Mutations in a nanobody designed against SitA

The starting design was a 112-residue nanobody (VHH), modelled against a surface of loops and helix on SitA, the periplasmic binding protein of an iron/manganese transport system in Enterobacterales. Structures and outcomes alike were computed, so each comparison reflects a prediction and not a laboratory measurement. Residues are numbered sequentially along each chain, without an antibody numbering scheme.

Target sequence: MPILIKPRLPKPLPPLRKQIAELPENQRWMVTSEGAFSYLARDLGLKELYLWPINADQQGTPQQVRKVVDMVKKNHIPAVFSESTISDKPARQVARETGAHYGGVLYVDSLSTENGPVPTYIDLLKVTTSTLVQGIKAGKREK

Starting design: EVQLVESGGGLVQAGGSLRLSCVASGITIEYHLLAWYRQPPGNERDWVATILDDTTRYADSVKGRFTVSRDNAKNTLYLQMNSLEPEDTATYYCWDMQYNIWGQGTLVTVSS

A model of the two together, with the target as the first chain:
């Protein structure tokens, strides 16, 4: 059940939005490789930046990488992330070229069974929010 | 570089106990979703337990016998295994979800 296919993601629980709102506004960025998180970014109050849109014909081109590298530098963005469904190499390249922190993996449509670590959508949202907040904080302390 | 290193495995009699450790380096594990998995000989890797913040969850087969915990000051995840059964024989792995990384595993053998 991919997050992107749903017409509208459920609104995040207020505690998740509060965690994001505790970050300085200029640090509230969700930088990924694929534009798979638009509803989540909006609902958590994050500015979205990605290398390519979902279903792009070309992925990870030098032009796509350059554009994001420039934006990360211009806005002093503290962290970048990769997605569980695609290669982490483009996000790690952006991190290397900009000095931004590589904050880890955001999971897209990655619910486990009830006999697994992430059996519910709420659990997935908690992990994703924690990844974002901790990655951004780590990037802030490095800069 | 992020690494997870398990230890504490060994040979134990049925009914006995072991405590496994997973030491993380290159990251701070506080606030991470951390899990234990195990791979019995000739079988797939199975989920055992998860910890996120103060919330823990367990596979039905280990519930009541195993306890997952962490010590943030030591950057270490633990698995306390009590009332061990021969069916618990496996290589045990720790996993960090945020970085999607695994340790190398530690072997637990439970003899009858």

The binder's CDR3 lay along a target loop, where the backbones of Met97 and Gln98 hydrogen-bonded to target Tyr107 and Val105. Binder Trp47, Thr50, Arg57 and Trp95 gathered around another loop stretch, target Glu114 to Pro119. In CDR1, Tyr31 and Leu33 met the target helix at Val127, Ser130 and Gln134. Each design below was made from, and compared with, the best one so far, called the template. All mutations are in the binder.

1. Q98N and Y99F, in CDR3, were together predicted to be advantageous. Gln98 had rested against target Val127 and Thr131. The shorter Asn98 kept the backbone pairing with Val105 and formed hydrogen bonds to Ser130 and Thr131, suggesting that its amide was better placed for these hydroxyls. Phe99 gave up the tyrosine's hydrogen bond to target His101 and lay along Tyr102, Gly103 and Gly104. The two contributions could not be separated, and both mutations entered the template.

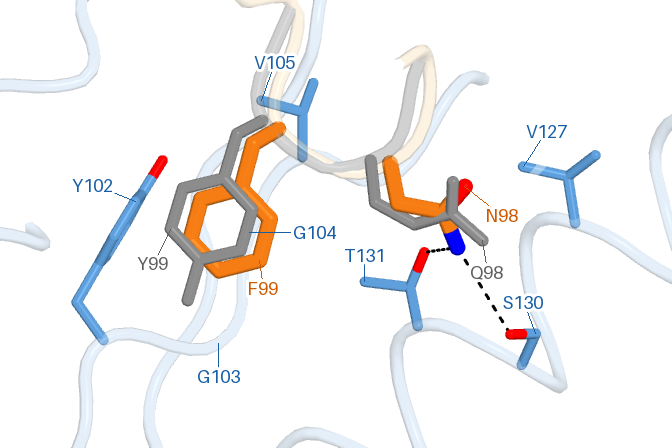
Q98N and Y99F near target Tyr102 to Val105, Val127, Ser130 and Thr131, with old side chains in gray, new ones in orange and target residues in blue. These views use one predicted model apiece and draw its polar contacts as dashes; a bond that most other predictions lack is treated as absent in the text.

2. R57F in CDR2 with M97V in CDR3 scored far below the template and was dropped. Arg57 had hydrogen-bonded to the backbone of target Glu114 and Gly116, which a phenyl ring cannot do. Met97 had nestled among target Tyr107, Val118 and Val127, where valine may be too short. The binder could not be placed reliably, so these explanations rest on the old contacts.

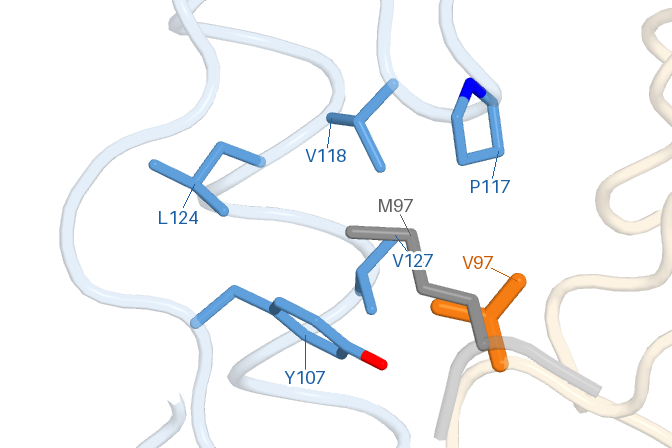
M97V beside target Tyr107, Val118 and Val127.

3. M97L and N100H, both in CDR3, made the nanobody much less likely to bind, by the model, and the template stood. No dependable arrangement of the complex emerged. Leucine is hydrophobic like Met97, but its branched shape may fit less well between target Tyr107, Val118 and Val127. Asn100 had only grazed target Val105 and Tyr107, although the larger histidine could also have been responsible.

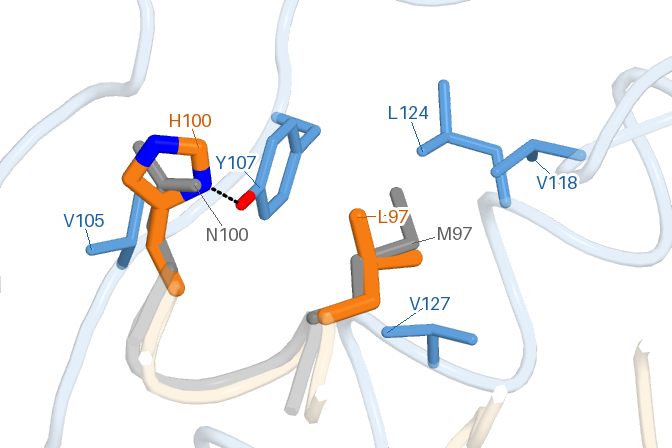
M97L and N100H near target Val105, Tyr107, Val118 and Val127.

4. The combination of R57F, F99T and N100M was expected to hurt greatly and was not kept. It removed the Arg57 hydrogen-bond donors from the target loop, shrank the side chain covering target Tyr102 to Gly104, and put a longer one at the marginal position 100. The binder's position became uncertain, and no single mutation could be blamed.

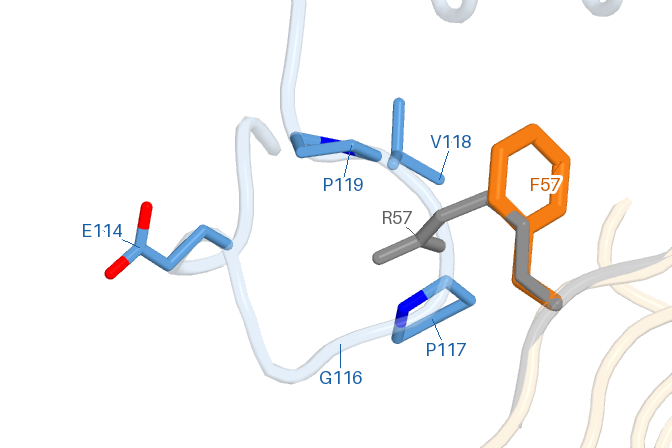
R57F laid onto the template's pose, beside target Glu114, Gly116 and Pro119.

5. For L52V with R57S, both in CDR2, the prediction was severe damage, leaving the template unchanged. Leu52 had leaned on target Lys126, and valine offers less reach. Serine can donate a hydrogen bond but is probably too short to replace Arg57 at the backbone of target Glu114 and Gly116, or against Pro119. The model found no convincing way to seat this binder.

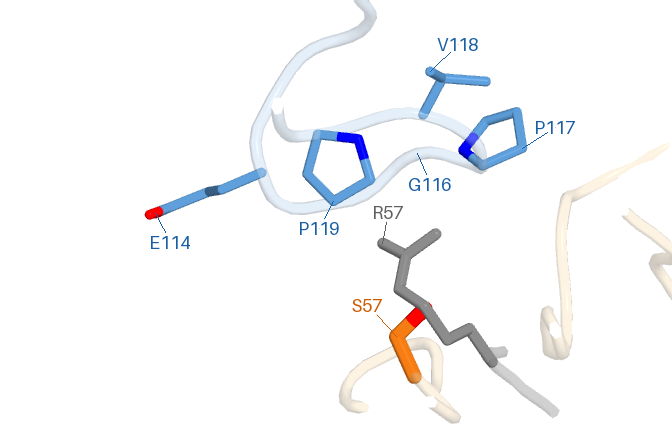
R57S facing target Glu114, Gly116 and Pro119.

6. R57W paired with M97F scored far below the template and was discarded. Both positions received rigid aromatic rings in place of long, flexible chains. Tryptophan may be unable to reproduce arginine's bonds to the target backbone, and phenylalanine may crowd target Tyr107, Val118 and Val127. With the docking unresolved, neither idea could be checked.

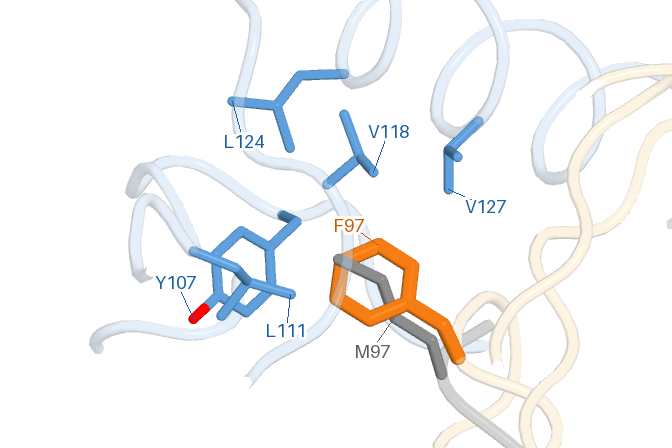
M97F among target Tyr107, Val118 and Val127.

7. H32F, in CDR1, was expected to help. His32 had made only glancing contact with target Ser130, whereas Phe32 settled against Gln134, further along the helix. A nonpolar ring can cover the methylene groups of a glutamine, and this added packing plausibly explains the gain. The design became the template.

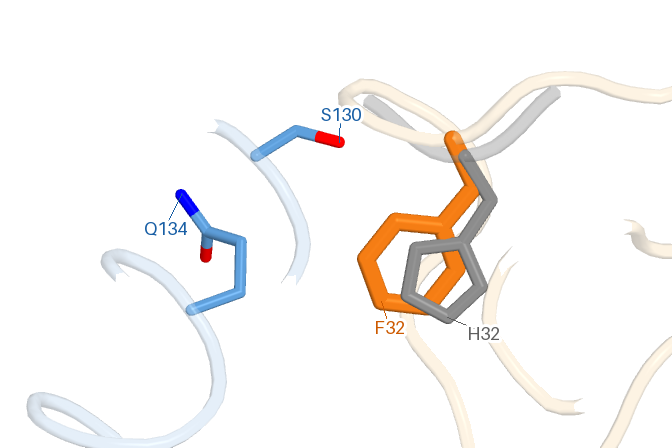
H32F beside target Ser130 and Gln134.

8. With Y31H, D53E and F99M, spread over the three CDRs, the nanobody was more likely to bind, by the model. His31 retained the backbone hydrogen bond to target Ser130 and the contact with Gln134. Met99 covered target Tyr102 to Gly104, as phenylalanine had. Asp53 had just brushed target Lys126, and Glu53 made no persistent contact. These contacts did not explain the gain, and all three mutations were carried forward.

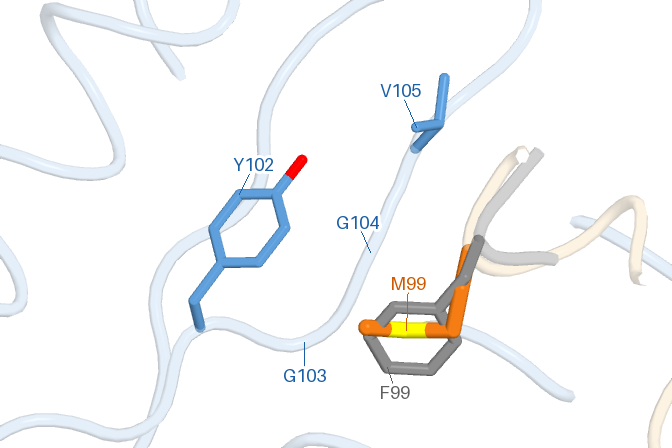
F99M along target Tyr102, Gly103 and Gly104.

9. H31Y, F32H and M99F, which restored earlier residues, scored below the template and were not retained. Positions 31 and 99 kept their partners, but His32 lost the packing on target Gln134 and only skimmed Ser130. Binder Asn98 also lost a hydrogen bond that it made in the template to the backbone of target Val127. The result agreed with the benefit of Phe32 in design 7, without isolating it.

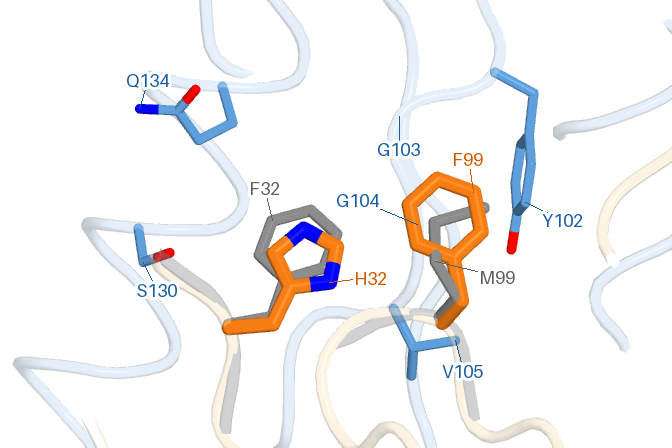
M99F and F32H near target Tyr102 to Gly104, Ser130 and Gln134.

10. F32N, M97F and N98M were predicted to be highly damaging as a set, and the template was kept. The mutations removed the ring on target Gln134, placed a bulky one beside Tyr107 and Val127, and replaced the amide bonded to Ser130 and Thr131 with a largely nonpolar chain. Any of these might explain why the binder no longer had a well-defined position.

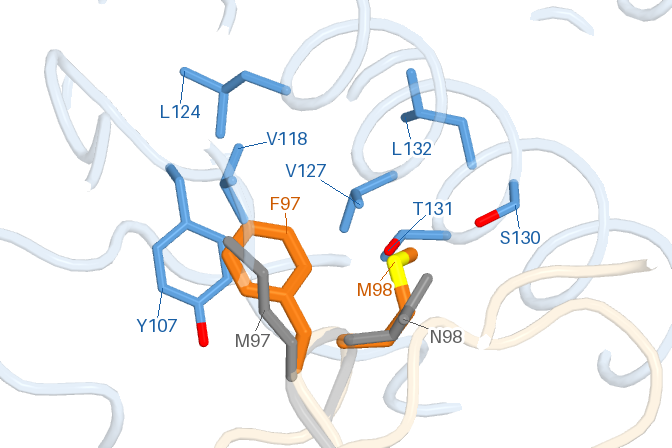
M97F and N98M laid onto the template's pose, near target Tyr107, Val127, Ser130 and Thr131.

11. N98T alone left the design much less likely to bind, by the model, and it was set aside. Thr98 preserved the backbone pairing with target Val105, and it both hydrogen-bonded to and rested on Thr131. The bonds to Ser130 and the Val127 backbone were lost. Polarity alone therefore seemed insufficient: an asparagine amide can donate and accept through separate atoms, spanning partners that one hydroxyl apparently could not.

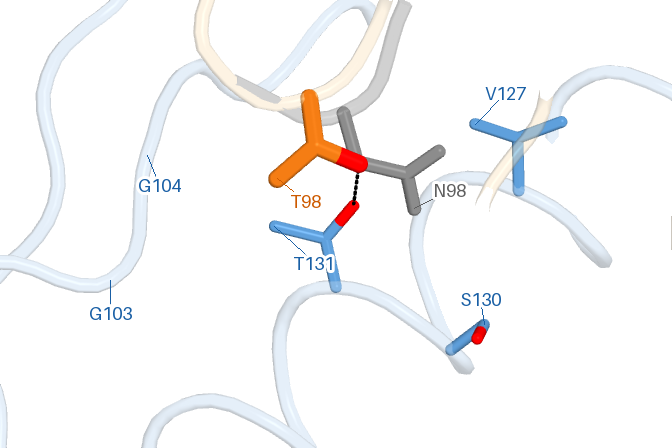
N98T beside target Val127, Ser130 and Thr131.

12. N98L scored far below the template and was likewise dropped. Leucine resembles asparagine in size and branching, but its side chain cannot hydrogen-bond to target Ser130, Thr131 or the Val127 backbone. The model could not settle on a placement. Together with design 11, this suggested that the site favored an amide able to reach these polar groups.

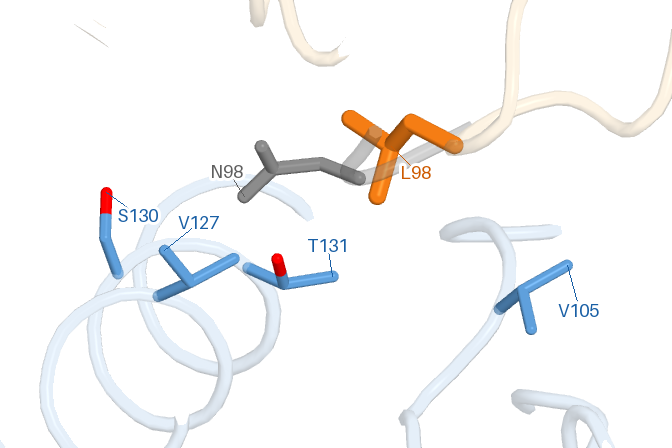
N98L near target Val105, Val127, Ser130 and Thr131.

13. L52P, in CDR2, was expected to hurt substantially, so Leu52 stayed. Pro52 lost the contact with target Lys126, and the interface shifted elsewhere. Binder His31 lost its bond to Ser130, Trp95 left Pro117, and Met97 exchanged Tyr107 for Pro117. New contacts, from binder Leu33 to Ser130 and from the Asp60 backbone to Asn115, did not compensate. Proline may have both removed useful packing and reshaped CDR2.

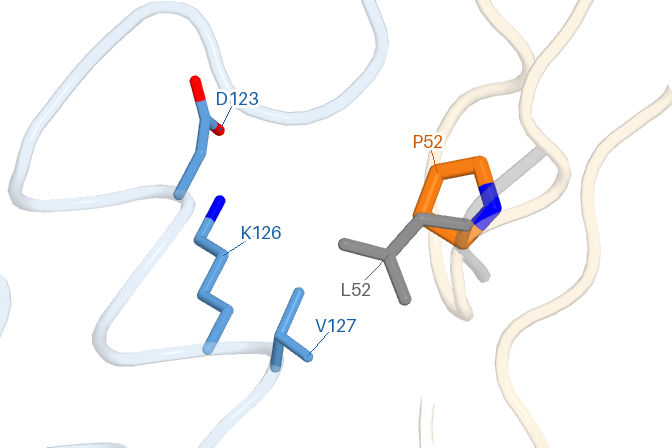
L52P near target Asp123, Lys126 and Val127.

14. N100P, in CDR3, was predicted to be strongly damaging and was not adopted. Asn100 had lain at the fringe of target Val105 and Tyr107, and Pro100 rested against Val105, so the contacts did not account for the loss. Proline's restricted backbone may have strained the neighboring CDR3 segment that paired with the target.

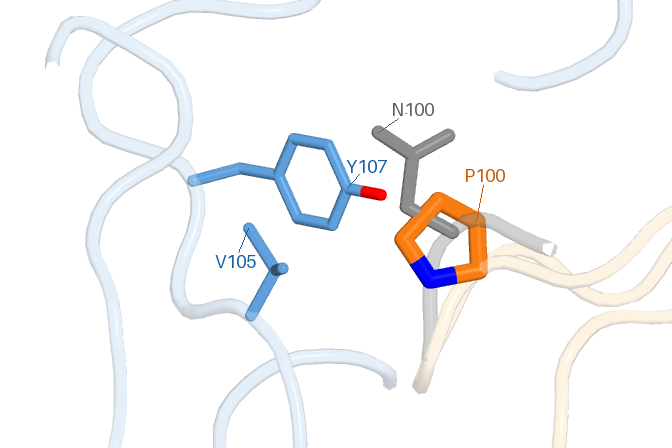
N100P beside target Val105 and Tyr107.

15. L52G with N98L scored far below the template, which was retained. Glycine removed the side chain that had met target Lys126, while leucine again removed the amide facing the helix, and the predicted placement was unreliable. Because N98L alone had a similar effect in design 12, the result said little about Gly52.

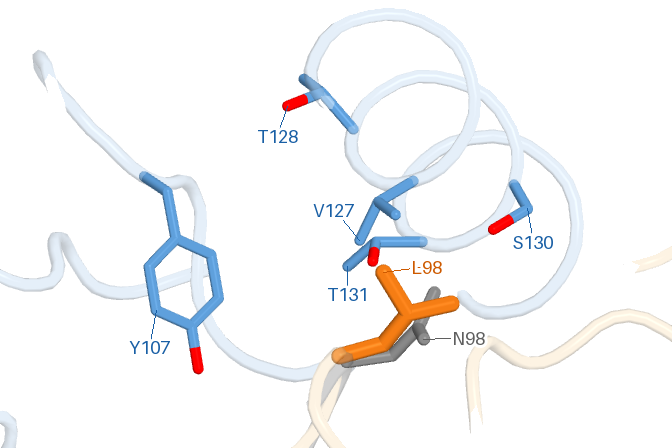
N98L laid onto the template's pose, near target Val127, Ser130 and Thr131.

The best design overall was design 8, which scored far above the start and had a confidently predicted interface. It differed from the start by Y31H, H32F, D53E, Q98N and Y99M.

Final design: EVQLVESGGGLVQAGGSLRLSCVASGITIEHFLLAWYRQPPGNERDWVATILEDTTRYADSVKGRFTVSRDNAKNTLYLQMNSLEPEDTATYYCWDMNMNIWGQGTLVTVSS

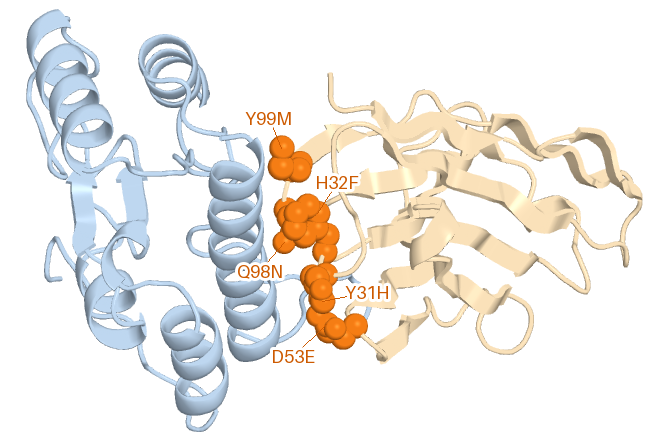
The final complex, with the target in pale blue, the binder in pale orange and side chains that differ from the start as orange spheres.

Against this target, the predictions favored a CDR3 that paired its backbone with target Val105 and Tyr107 and presented Asn98 to Ser130, Thr131 and the Val127 backbone. They also favored Phe32 against target Gln134 and Leu52 against Lys126. The best design covered target Tyr102 to Gly104 with Met99 and met the helix with His31, although neither preference was isolated. Binder Leu33, Trp47, Thr50 and Trp95 supplied packing around target Pro117 and were never varied.

The predictions further supported keeping a flexible, hydrophobic Met97 among target Tyr107, Val118 and Val127, and a long hydrogen-bond donor, Arg57, at the backbone of Glu114 and Gly116. Every design that replaced either scored far lower, though always with other mutations present. The clearest changes to avoid, each predicted to be very damaging on its own, were threonine or leucine at position 98 and proline at position 52 or 100.